# Substitutions in a minibinder against a UPF0033 domain-containing protein

The target was a UPF0033 domain-containing protein.

Target sequence: MTATGDPFPQPAKTLDCVGLYCPEPVFRTREEITSVPVGQILEVLADDPASESDIKSWAKHAGHELISIEKVKGGFRFLIRRLV

Starting binder sequence: SIDDEAIRLLMEGHMKAVMKDKNEMRKAVKFLEKHKGKMKLVPEDLVKELIAVIKEMIKSDSLDEREEIFEKFWDKNYDKVWAAVDKRMARRRQ

All structures and binding outcomes described here were predicted by computation, and none came from an experiment.

## Gly13→Ala

Binder Gly13, in helix 2, made a backbone hydrogen bond to target Asp54. Replacing it with alanine weakened predicted binding. The variant could not be placed reliably on the target, so its contacts were unknown, but the close backbone approach may have left no room for a methyl group. The starting design remained the template for the next substitution.

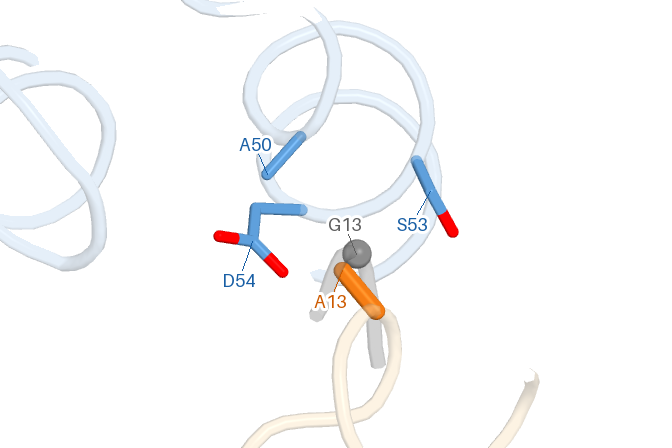
Gly13→Ala, with the old side chain in gray, the new one in orange and target Ala50, Ser53 and Asp54 in blue. In every panel, a dashed line is a polar contact in that particular model; the discussion ignores those that don't recur across predictions.

## Lys38→Asp

This substitution reversed the charge of Lys38, a binder loop residue with no consistent target contact. The modelled interface was essentially unchanged. Aspartate also stayed clear of the target, which probably explained why the charge mattered little. Lys38 was retained.

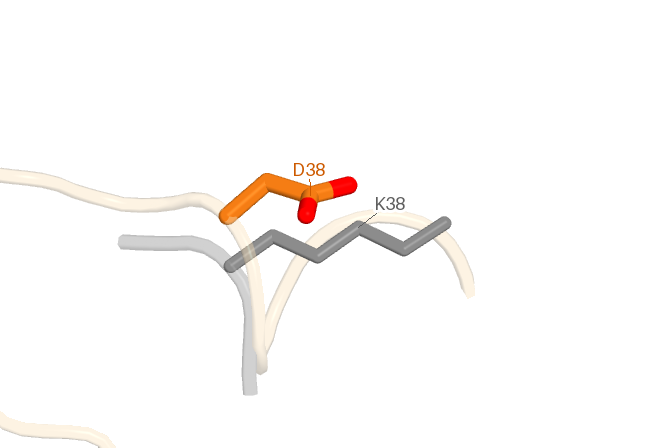
Lys38→Asp, with no target residue near enough to draw.

## Ile2→Pro

Proline replaced binder Ile2, which lay in helix 1 and did not engage the target. Predicted binding stayed about the same, and the template kept isoleucine. Proline formed no lasting contact either, and although it often disrupts helices, it was probably tolerated so near the start of the chain.

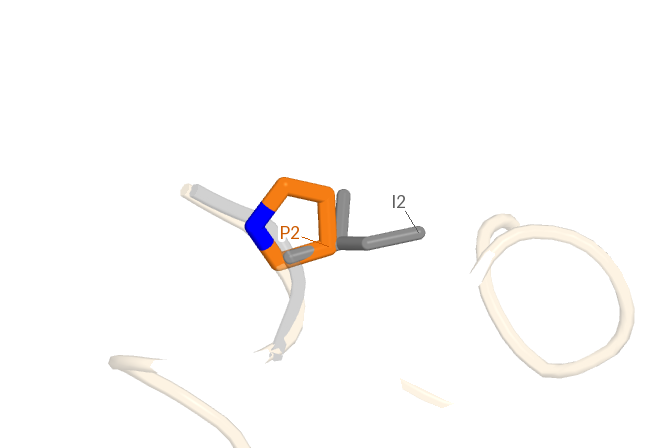
Ile2→Pro, at a site too far from the target for any of its residues to appear.

## Asp75→Ala

Binder Asp75, in helix 5, only grazed target His61. Shortening it to alanine was expected neither to help nor to hurt. The marginal contact disappeared, suggesting that it had contributed little, and the substitution was not carried forward.

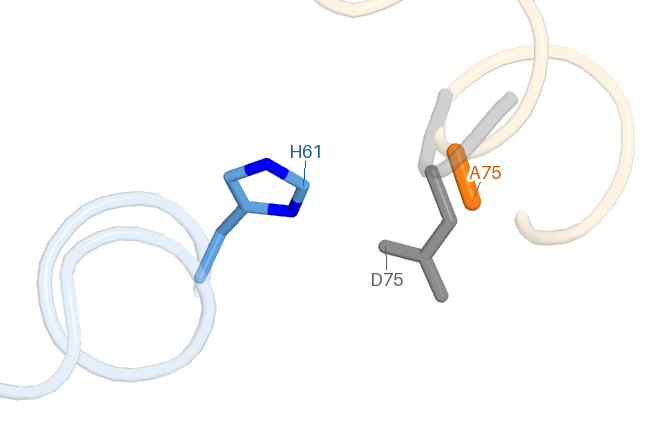
Asp75→Ala, shown with target His61.

## Gly13→Ile

Isoleucine was placed at binder position 13, where the glycine backbone hydrogen-bonded to target Asp54. Predicted binding was far weaker, and no dependable model of the complex emerged. A bulky, branched side chain would plausibly obstruct this approach more than alanine had. Glycine stayed.

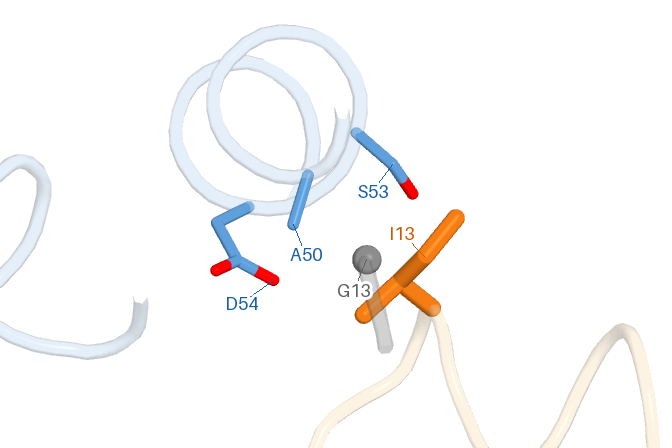
Gly13→Ile beside target Ala50, Ser53 and Asp54.

## Gly13→Asn

The same binder glycine, with its backbone bond to target Asp54, was changed to polar asparagine. The modelled interface deteriorated sharply, and the template was kept. The binder's placement was again uncertain. Since small, hydrophobic and polar replacements had all fared worse than glycine, lack of space was a likelier cause than side-chain polarity.

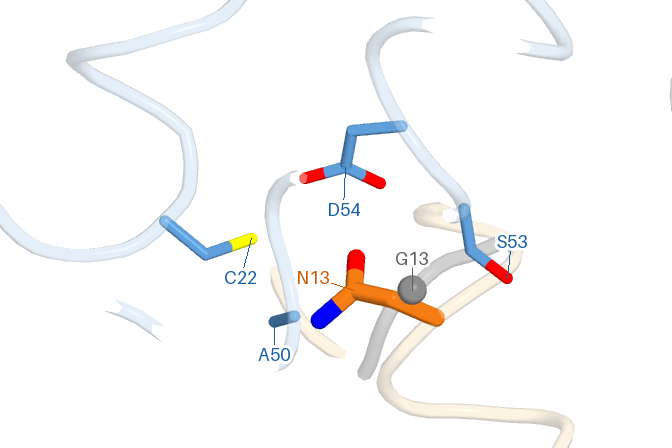
Gly13→Asn with target Cys22, Ala50, Ser53 and Asp54.

## Trp74→Phe

Binder Trp74, in helix 5, rested against target Ser57 and His61. With phenylalanine in its place, predicted binding was much stronger, and this variant became the template. The smaller ring only brushed those two residues, so its direct contacts did not explain the gain. One possibility was that the larger indole had kept the helix from settling against the target.

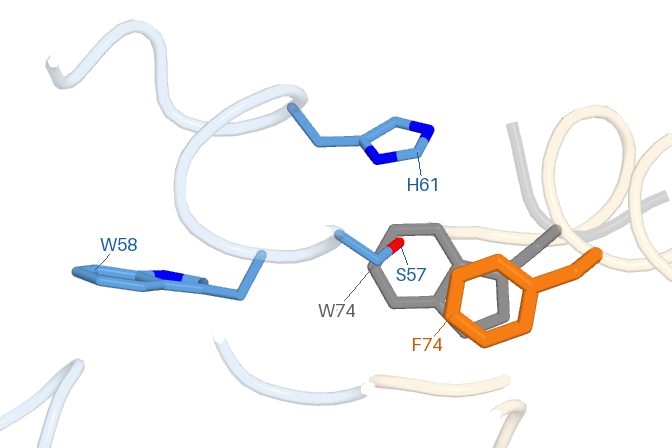
Trp74→Phe next to target Ser57, Trp58 and His61.

## Trp82→Glu

Further along helix 5, binder Trp82 lay against target Val26, Phe27 and Arg30. Its replacement by glutamate was expected to hurt greatly, and tryptophan was retained.

Glu82 formed a salt bridge with target Arg30 but gave up the ring's packing. Other contacts shifted too. Binder Val85 moved from target Pro23 to Arg30, binder Met11 reached target Phe27, and binder Arg8 hydrogen-bonded to the backbone of target Cys22. These additions apparently could not compensate for removing a large nonpolar group from a hydrophobic patch.

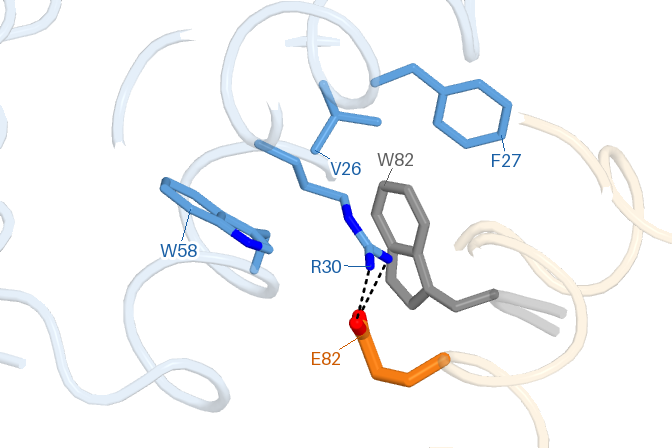
Trp82→Glu among target Val26, Phe27, Arg30 and Trp58.

## Glu12→Asp

Binder Glu12, at the start of helix 2, hydrogen-bonded to target Ser57. Exchanging it for aspartate left predicted binding much as it was. The shorter acid made only glancing contact with target Ser53, Asp54 and Ser57, which suggested that the hydrogen bond was dispensable. The template kept Glu12.

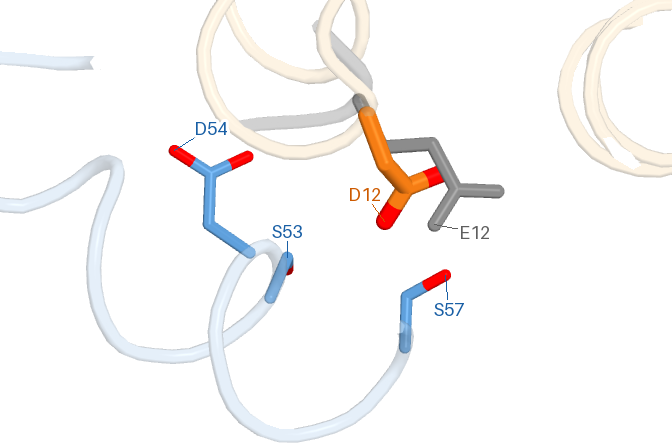
Glu12→Asp near target Ser53, Asp54 and Ser57.

## Asp75→His

In the Phe74 template, binder Asp75 both touched and hydrogen-bonded to target His61. With histidine there, the modelled interface neither improved nor deteriorated appreciably. His75 had no persistent target contact, so even the fuller aspartate interaction seemed to add little. The substitution was set aside.

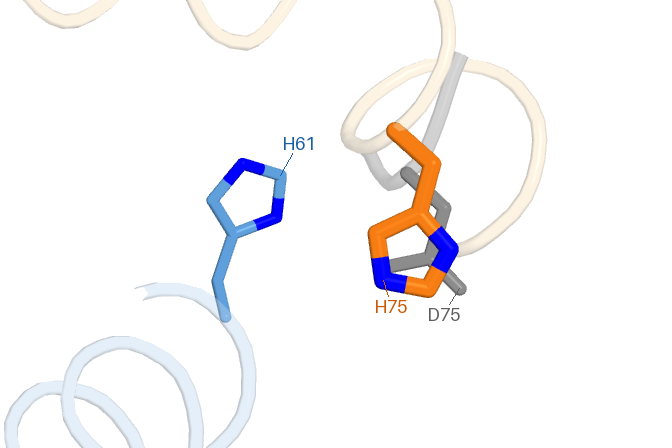
Asp75→His, drawn with target His61.

## Ala90→Lys

Lysine replaced binder Ala90, a helix 5 residue without a regular partner on the target. No clear change in predicted binding followed, and alanine was kept. The longer, charged side chain found no partner either and probably faced solvent.

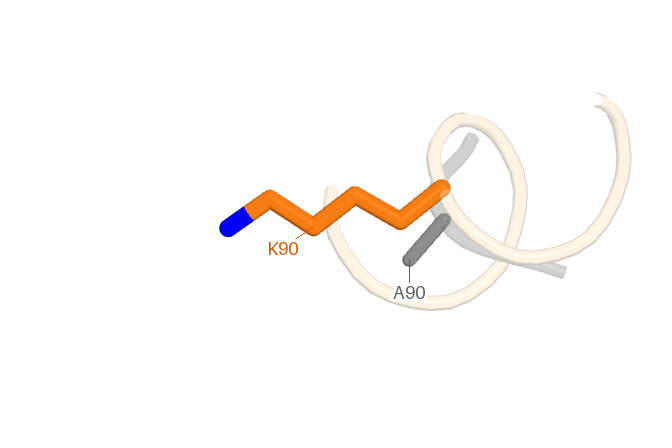
Ala90→Lys, with no target residue within drawing range.

## Tyr78→Trp

Binder Tyr78, in helix 5, packed against target His61. The modelled interface deteriorated when it was enlarged to tryptophan, so tyrosine stayed. Trp78 still met the same histidine, leaving no lost contact to account for the result. As at position 74, an indole may have been too bulky for this part of the target.

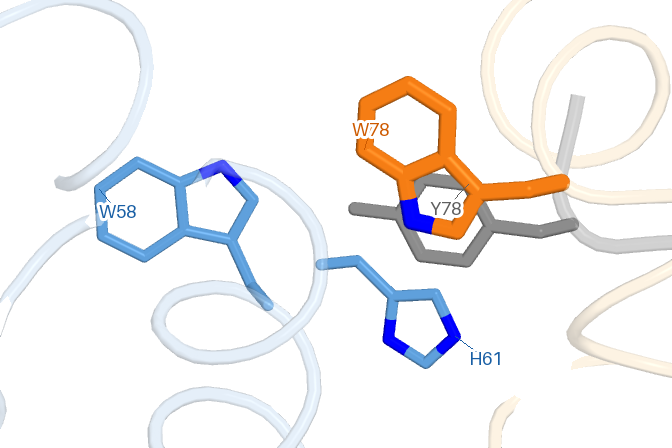
Tyr78→Trp alongside target Trp58 and His61.

## Ile7→Met

In the template, Ile7 of binder helix 1 leaned on target Pro23. Methionine at this position gave weaker predicted binding and was not adopted. It contacted the same proline, so the cause was unclear, although a flexible chain may have supported the packing less well than branched isoleucine.

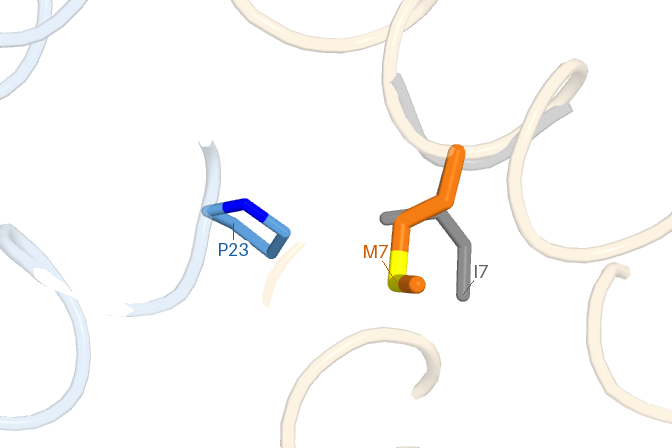
Ile7→Met next to target Pro23.

## Glu12→Pro

Binder Glu12, still hydrogen-bonded to target Ser57, was changed to proline. The substitution was expected to help, and it joined Phe74 in the template. Pro12 packed against target Ser53 and Ser57. Proline is well suited to the first turn of a helix, and it may have both supplied a compact contact surface and steadied the backbone beside binder Gly13.

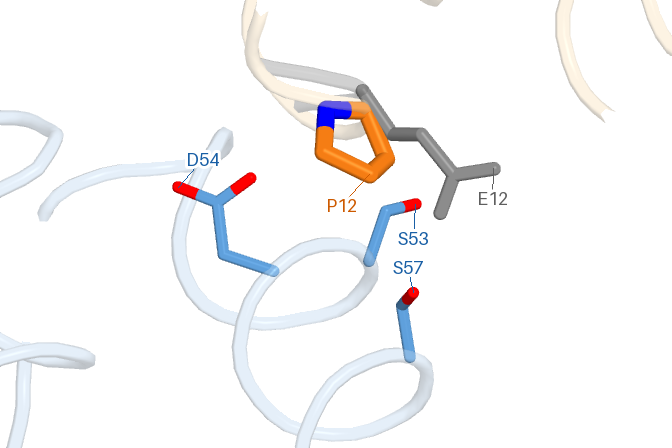
Glu12→Pro with target Ser53, Asp54 and Ser57.

## Pro12→Ser

Serine then replaced binder Pro12, whose ring sat against target Ser53 and Ser57. Predicted binding weakened, and proline was retained. Ser12 hydrogen-bonded to both the backbone and the side chain of target Ser53, and binder Lys16 gained packing against that residue. Together with the glutamate and aspartate results, this suggested that rigidity and shape mattered more here than hydrogen bonding.

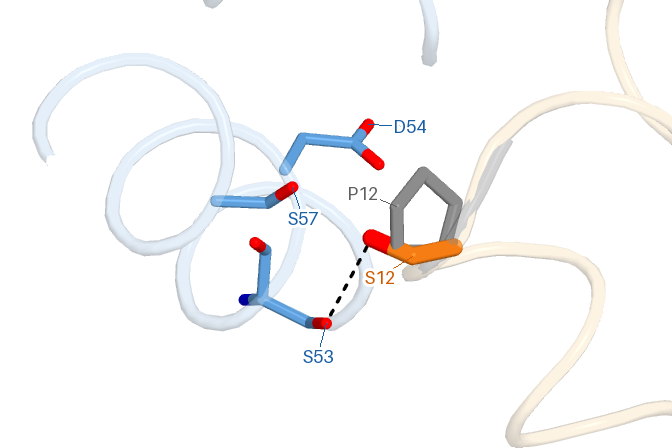
Pro12→Ser beside target Ser53, Asp54 and Ser57.

## Met11→Phe

Binder Met11, in the loop before helix 2, nestled against target Cys22, Pro23 and Asp54. Phenylalanine there was expected to hurt, so the template kept methionine.

The ring maintained contact with target Pro23 and Asp54, lost Cys22, and reached Val26 and Phe27. Binder Ile7 also gained contact with target Phe27, and binder Lys16 touched and hydrogen-bonded to target Ser53. However, binder Val85 and Met89 both lost their packing against target Pro23. The rigid ring may have made its new contacts at the expense of the fit of helix 5.

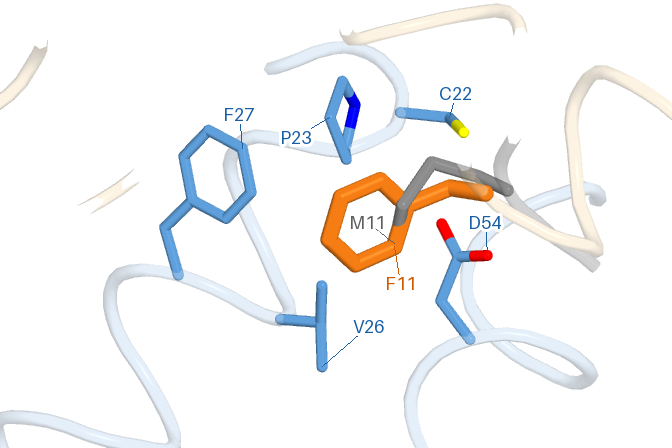
Met11→Phe among target Cys22, Pro23, Val26, Phe27 and Asp54.

## Arg88→Met

Binder Arg88, in helix 5, had no sustained contact with the target. On its replacement by methionine the modelled interface improved, and the substitution was adopted. Met88 packed against target Pro23, probably extending the nonpolar cluster that binder Met11, Val85 and Met89 formed around that ring.

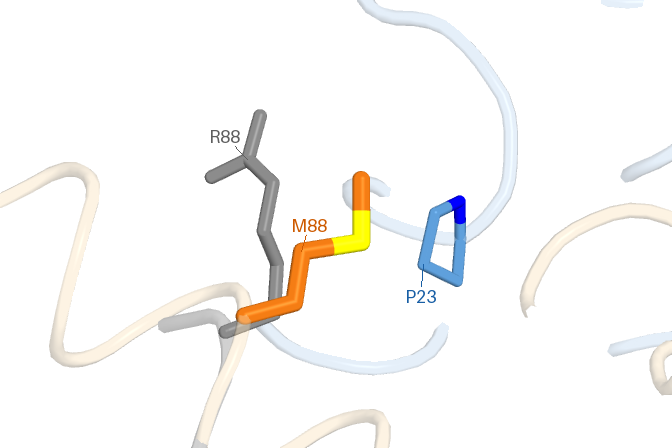
Arg88→Met, shown with target Pro23.

## Trp74→Phe, Glu12→Pro and Arg88→Met together

The best design overall carried these three substitutions. Its predicted binding was far stronger than that of the starting design, and its interface was modelled with confidence.

Final binder sequence: SIDDEAIRLLMPGHMKAVMKDKNEMRKAVKFLEKHKGKMKLVPEDLVKELIAVIKEMIKSDSLDEREEIFEKFFDKNYDKVWAAVDKMMARRRQ

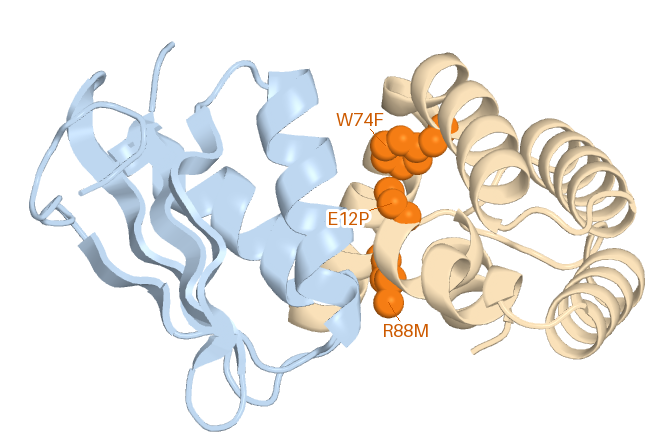
The whole final complex, with the target in pale blue, the binder in pale orange and the substituted side chains of Pro12, Phe74 and Met88 as orange spheres.

The predictions favored a binder that covered target Pro23, Val26 and Phe27 with nonpolar side chains. These were a large aromatic residue at position 82, valine at 85 and methionines at 11, 88 and 89, with isoleucine preferred to methionine at 7. Salt bridges joined binder Glu71, Asp86, Arg92 and Arg93 to target Lys60, Arg30, Glu24 and Glu31, respectively. No variant tested those bridges, Val85 or Met89, so their roles were inferred from contacts alone.

Against target Ser53, Asp54 and Ser57, the models preferred a compact helix start, with binder Pro12 for packing and Gly13 for a close backbone hydrogen bond. Beside target His61 they favored single aromatic rings, binder Phe74 and Tyr78. The changes tried at binder positions 2, 38, 75 and 90 made little difference.

The predictions argued against adding a side chain at binder position 13, placing tryptophan at 74 or 78 or phenylalanine at 11, and trading the packing at 12 or 82 for a polar contact.